# Designing a minibinder for a colicin E3-like ribonuclease domain

The target is a colicin E3-like ribonuclease domain-containing protein from Bacillota.

Target sequence: MEKSERNWREVPFKDYPVVEFLALHRTNHRWKKEWIHTDKKKRRYYHKDPLHGEVEVYDKNGYHIGVLTPQGDHHPTKGKVEGRTINI

Starting binder: GLSLEERIEAQLRAMRRAGMSIREIRRAFRESGLLRVVYLLRQKNPKIARYMEEVVDEELRENQ

This is the structural model for those sequences.
Amino acid sequence: MEKSERNWREVPFKDYPVVEFLALHRTNHRWKKEWIHTDKKKRRYYHKDPLHGEVEVYDKNGYHIGVLTPQGDHHPTKGKVEGRTINI
Amino acid sequence: GLSLEERIEAQLRAMRRAGMSIREIRRAFRESGLLRVVYLLRQKNPKIARYMEEVVDEELRENQ
């Protein structure tokens, strides 16, 4: 089975290729039941979308800036959603 | 000659300039047997870390 065809909904977020690539670590914050992760410099915040197996990305102030695939590629159909935020 | 670390820096810079995705970059380093080395070097080499973060920055901008 090719890695690009994994069921990413069932894969723990810590095992997503983008999380490993960026060395993201878990914070003490959650979006619903999903732990929010950040980079060493707390430049951006990330959490799994468990319904689709995708990555929601927020800026340092918690404003949504985009969606990535589990591999960290641009999402073919989803992007920034104005007004979407997380509490950090 | 460049050290292995310096060659990896140059490779990542070139790959970023070429617009390669994380998937493509990971595949290239995996095929050359260097992926784990790159991940270890990222911990102590801020240029490597920055290049890898910039790849994600570009992916986010493509959807703006």

All structures and outcomes here are computed predictions; none comes from an experiment.

## The surface around target F21

Round 1: What does I22E/E62D do to the starting binder?

Prediction: It strongly destabilizes the complex and is dropped. I22, in binder helix 2, rests against target F21, Q71 and G72, while binder E62 only grazes target H74. The variant cannot be placed reliably. Burying a charge beside an aromatic ring is a plausible cost, though the two mutations are not separated.

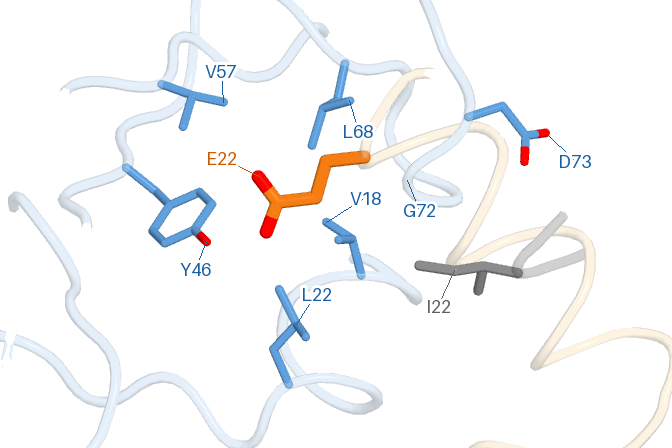
I22E overlaid on the earlier pose, with the old side chain gray, the new one orange and target residues, including V18, G72 and D73, blue. In every panel, a dashed line is a polar contact in that particular model; the discussion ignores those that don't recur across predictions.

Round 2: How does the binder fare with I25M/V56M?

Prediction: The complex is greatly destabilized, so the start is kept. Binder I25 touches target F21, and binder V56 touches target L22. Longer, flexible methionines may fit these spots less well than branched side chains, but there is no dependable pose to check.

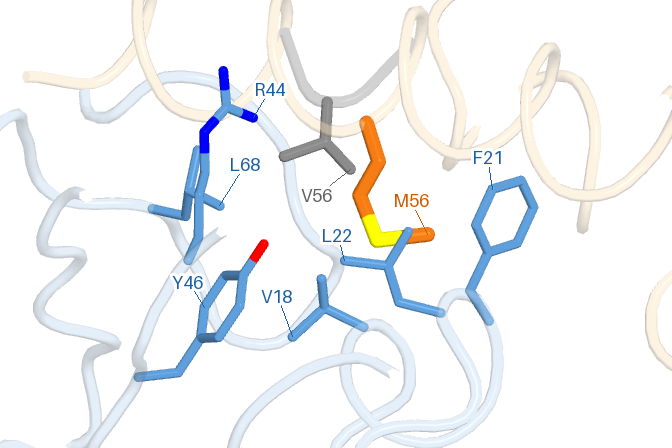
V56M laid onto the earlier pose, with target F21, L22 and L68.

Round 3: What follows from R26Y/N63D?

Prediction: A large destabilization, and neither mutation is retained. Binder R26 lies against target P17 and F21, and binder N63 against target H74. The new contacts are uncertain. Both mutations make the binder more negative, which may be unwelcome near target E20 and D73.

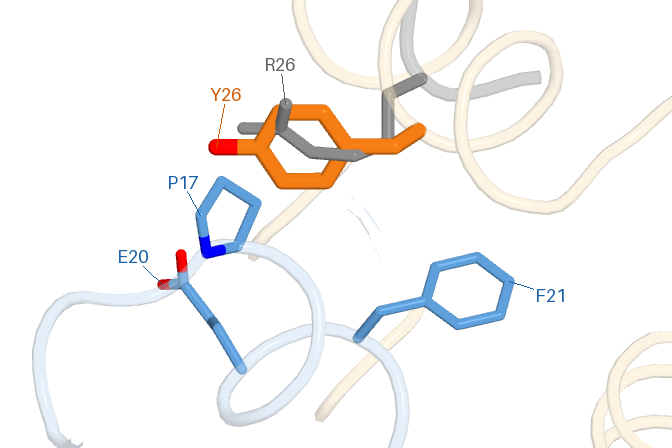
R26Y with target P17, E20 and F21.

Round 4: What is the effect of R23D/Y39N?

Prediction: The pair sharply destabilizes the complex and is set aside. In the start, binder R23 forms a salt bridge with target D73, and binder Y39 leans on target E20 and F21. No clear binding mode emerges, but aspartate would presumably repel D73, and asparagine offers less packing surface than tyrosine.

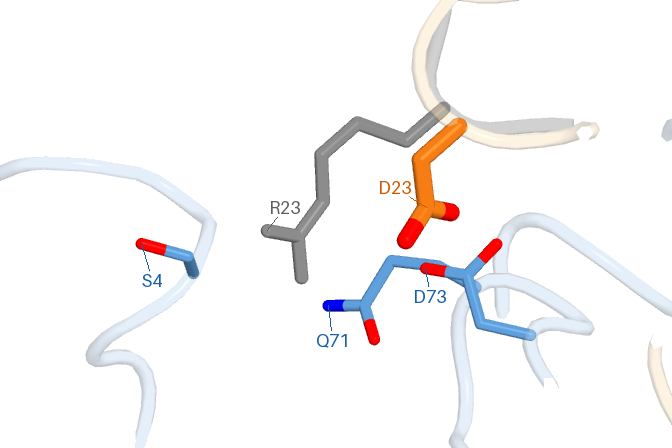
R23D overlaid on the earlier pose, with target S4, Q71 and D73.

## The face of binder helix 4

Round 5: How does I25F/L60Y compare with the start?

Prediction: It destabilizes the complex severely and is discarded. Binder I25 meets target F21, while binder L60 nestles against target R44 and the strand residues V57, G66 and L68. Aromatic rings may be too bulky for one or both sites, although the variant's placement is unresolved.

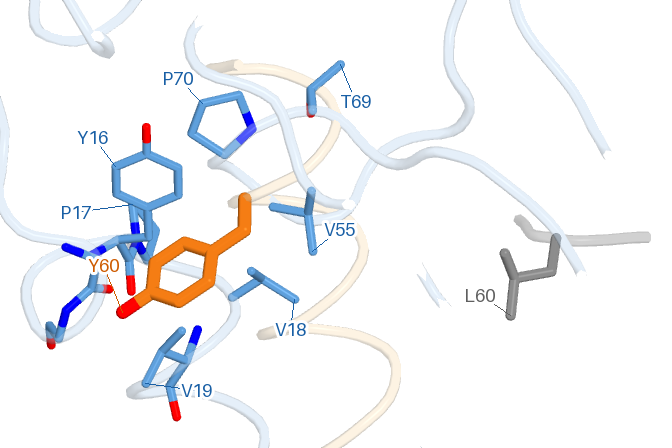
L60Y laid onto the earlier pose, with target residues including V18, V55 and T69.

Round 6: What happens with two tryptophans, R42W/V56W?

Prediction: They heavily destabilize the complex, and the start stands. R42, in binder helix 3, hydrogen-bonds to the backbone of target E20 and F21 and touches target A23. Tryptophan probably cannot reproduce those bonds, and at binder position 56 it may crowd target L22. No trustworthy pose confirms either idea.

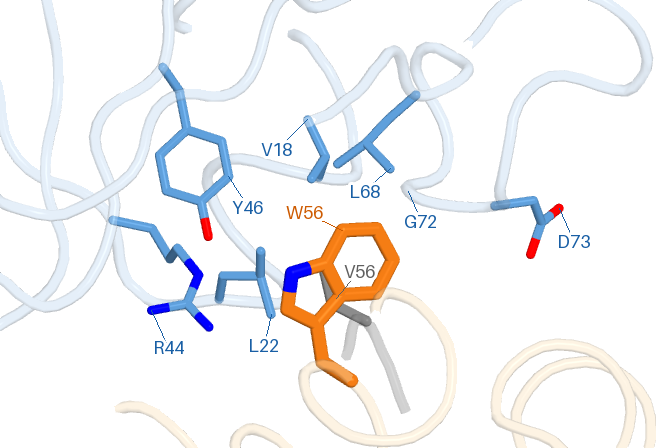
V56W with target residues including L22, Y46 and L68.

Round 7: How does the complex respond to V56R/N63E?

Prediction: It is strongly destabilized, so both mutations are left behind. Charges replace the neutral side chains that touch target L22 and H74, and their new contacts cannot be assigned. Methionine, tryptophan and arginine at binder position 56 all appear in losing pairs, hinting that this site prefers something compact and nonpolar.

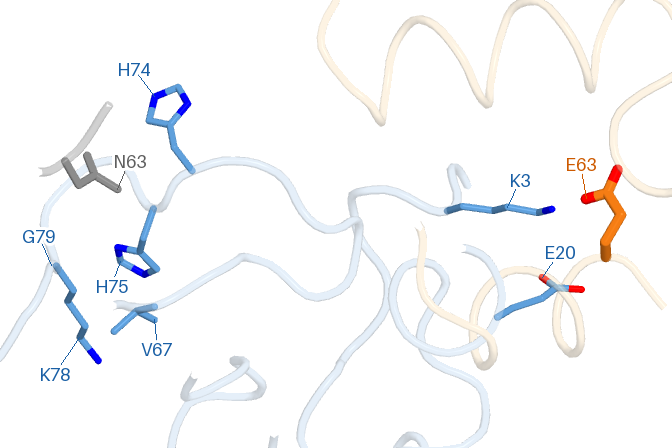
N63E overlaid on the earlier pose, with target H74, H75 and K78.

## Charged and polar contacts

Round 8: What comes of R23N/E53Q?

Prediction: This pair stabilizes the complex and gives the best design so far. Binder N23 trades the salt bridge with target D73 for a hydrogen bond and also touches target Q71. Binder E53 sits near the like-charged target D39, whereas neutral Q53 rests on target R43. Relief of that repulsion is a reasonable explanation, but neither mutation is tested alone.

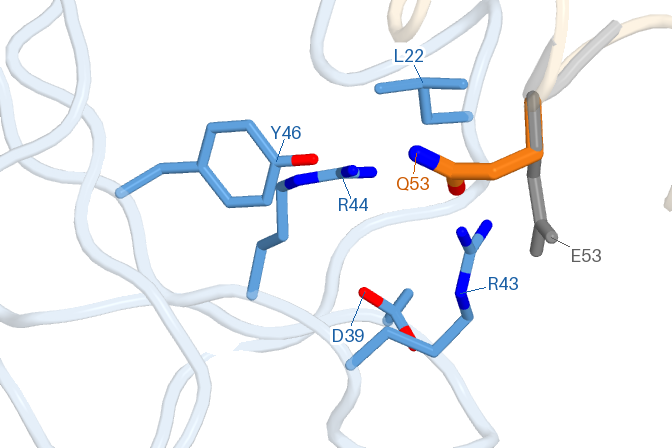
E53Q with target D39, R43, R44 and Y46.

Round 9: What does adding R42A/Q43R to that design do?

Prediction: It greatly destabilizes the complex and is not carried forward. Binder A42 loses the hydrogen bonds to the backbone of target E20 and F21. Binder Q43 has no steady contact, and its arginine replacement, like A42, merely brushes target A23. Binder Q53 gains a hydrogen bond to target Y46, but binder N23, I25 and Q53 lose their packing against target Q71, F21 and R43, respectively. An arginine one position along apparently cannot substitute for R42.

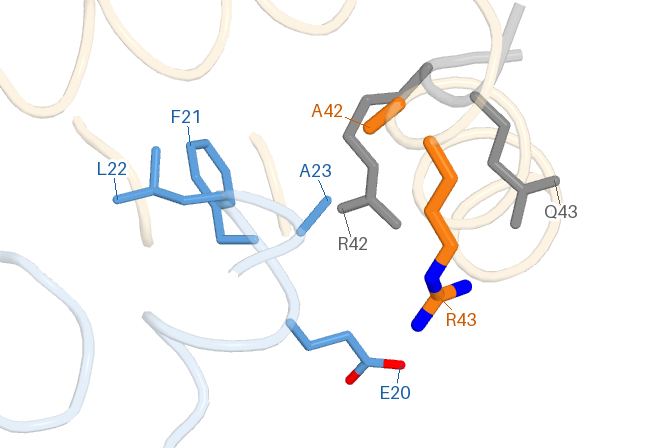
R42A/Q43R with target E20, F21, L22 and A23.

## The target's helix and neighboring loops

Round 10: Where does M52A/E59A leave the complex?

Prediction: Severely destabilized, so the R23N/E53Q design stays. Binder M52 contacts target F21. Binder E59 lies against target D73 and H74 and hydrogen-bonds to the H74 backbone, though its charge is close to that of D73. Alanines would remove much of this contact, but without a reliable pose it is unclear which loss matters.

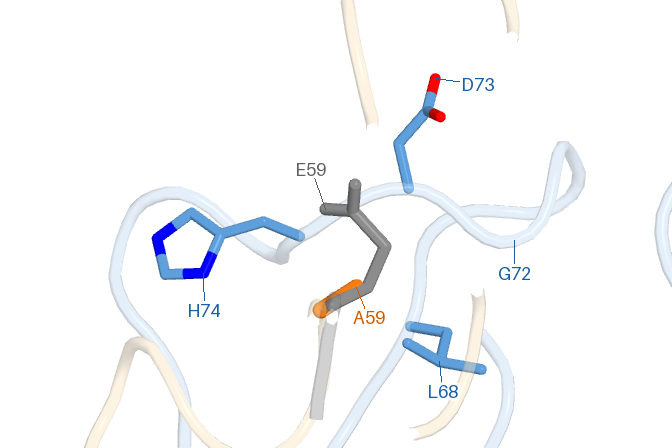
E59A with target L68, G72, D73 and H74.

Round 11: What about two leucines, I25L/E59L?

Prediction: They destabilize the complex by a wide margin and are dropped. Leucine at binder position 25 reshapes a side chain touching target F21, and at 59 it cannot supply the side-chain hydrogen bond to target H74. The variant has no convincing placement, so the cause remains open.

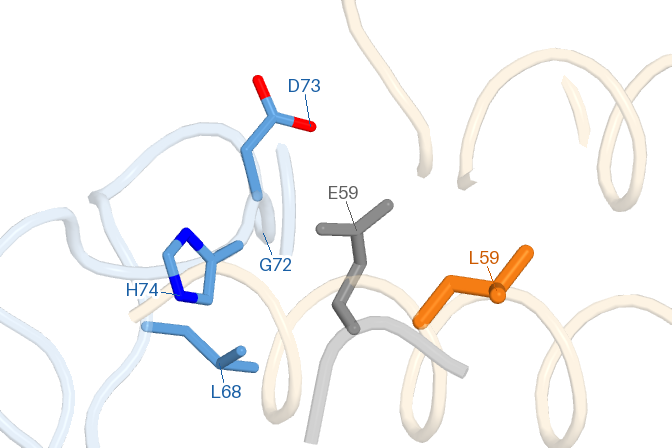
E59L laid onto the earlier pose, with target L68, G72, D73 and H74.

Round 12: How does R42A/V56F turn out?

Prediction: The complex is sharply destabilized, leaving the best design so far unchanged. Alanine removes the group that bonds to the backbone of target E20 and F21, while phenylalanine adds bulk where valine meets target L22. The pose is uncertain, but the result echoes earlier losses involving both positions.

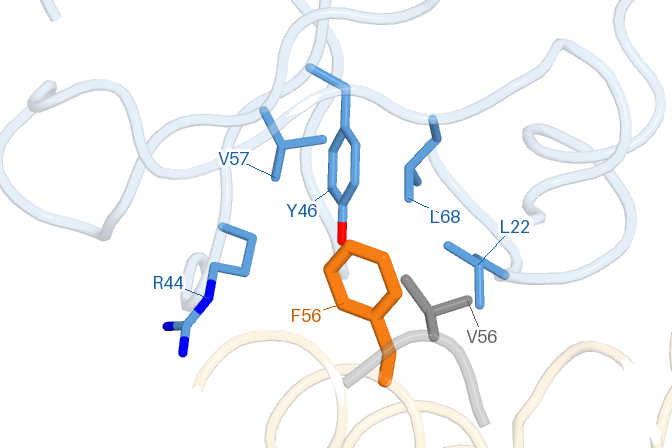
V56F with target L22, Y46, V57 and L68.

Round 13: What does S21A/D57K bring?

Prediction: It brings a large destabilization and is rejected. Binder S21, in a loop, hardly reaches target D73, whereas binder D57 forms salt bridges with target R43 and R44. Lysine would likely repel those arginines, although no firm pose shows it.

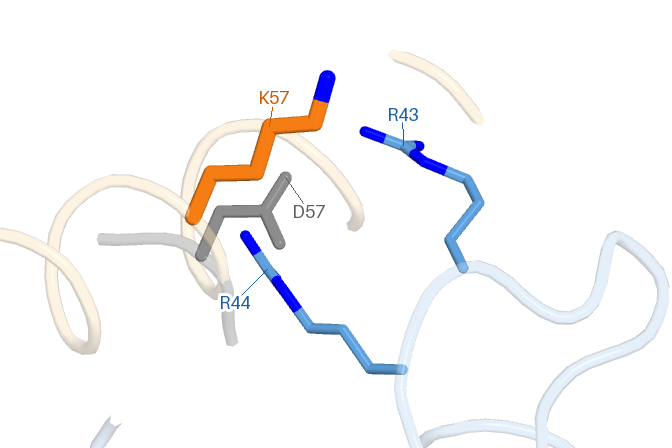
D57K with target R43 and R44.

Round 14: What is the outcome of Y51M/E59A?

Prediction: The complex is stabilized, and both mutations join the best design so far. Neither tyrosine nor methionine at binder position 51 touches the target consistently. Binder A59 still rests on target D73 and H74, shedding both the charge near D73 and the hydrogen bond to H74. Binder N63 also loses a hydrogen bond to the backbone of target V67. Reduced repulsion may outweigh these losses, though Y51M could contribute indirectly. Since round 10 shares E59A, suspicion for that result falls on M52A.

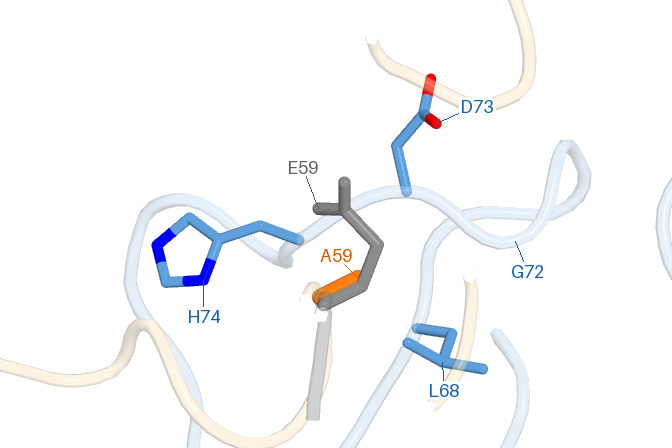
E59A alongside target L68, G72, D73 and H74.

Round 15: How does Q53K/N63F affect this design?

Prediction: The pair strongly destabilizes the complex and is not kept. Binder Q53 only skims target L22, D39, R43 and Y46, and binder N63 lies against target H74. The new contacts are unresolved. Lysine may be repelled by target R43, or phenylalanine may fit poorly against the H74 loop.

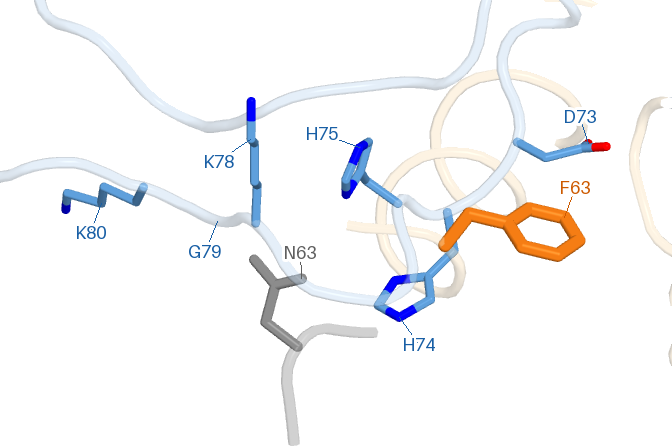
N63F overlaid on the earlier pose, with target H74, H75, K78 and G79.

Round 16: What results from I22L/N23R?

Prediction: These mutations stabilize the complex and are kept. Binder L22 preserves isoleucine's contacts with target F21 and G72 and also reaches target V18 and Q71. Binder R23 still touches Q71 and restores the salt bridge with target D73, and both positions keep their backbone hydrogen bonds to D73. Binder R26 gains a salt bridge with target E20. Broader packing and charge pairing may both help, which suggests that round 8 owed more to E53Q than to R23N.

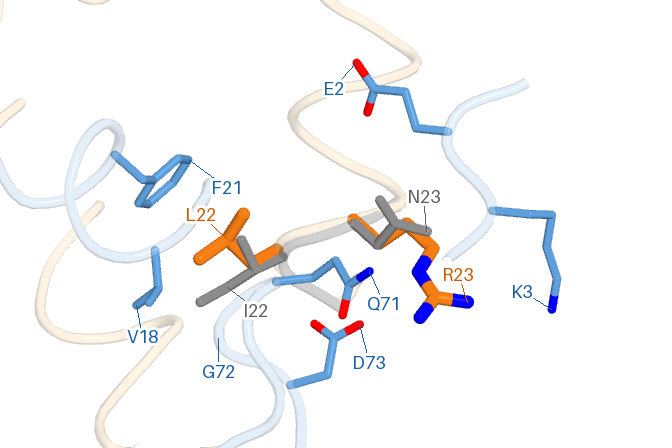
I22L/N23R with target V18, F21, Q71, G72 and D73.

## The whole interface

The best design overall comes from round 16 and carries I22L/Y51M/E53Q/E59A, with position 23 back at arginine. Its complex is predicted to be far more stable than the starting one, with a confidently modelled interface.

Final binder: GLSLEERIEAQLRAMRRAGMSLREIRRAFRESGLLRVVYLLRQKNPKIARMMQEVVDEALRENQ

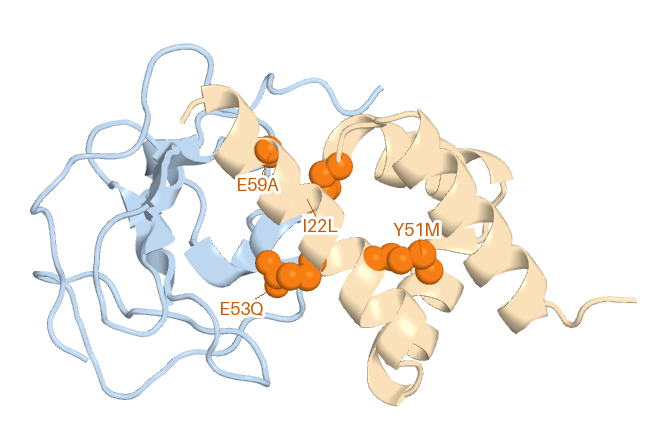
The final complex, with the target pale blue, the binder pale orange and side chains that differ from the start as orange spheres.

The predictions favor a binder that surrounds target F21, using leucine at 22, arginine at 26, tyrosine at 39 and methionine at 52. Along helix 4, they favor aliphatic side chains: binder V56 against target L22 and L68, and binder L60 against the target's strands. The favored polar anchors are binder R23 with target D73, binder R26 with target E20, binder D57 with target R44, and binder R42 with the backbone of target E20 and F21. Neutral Q53 and A59 suit the binder positions near target D39 and D73.

Because the mutations come in pairs, each single-position preference is an inference. With that caution, the predictions argue against acids at binder positions 22 and 23, lysine at 53 or 57, and larger side chains at 56 and 60. They also favor leaving binder I25, R42, M52 and N63 in place.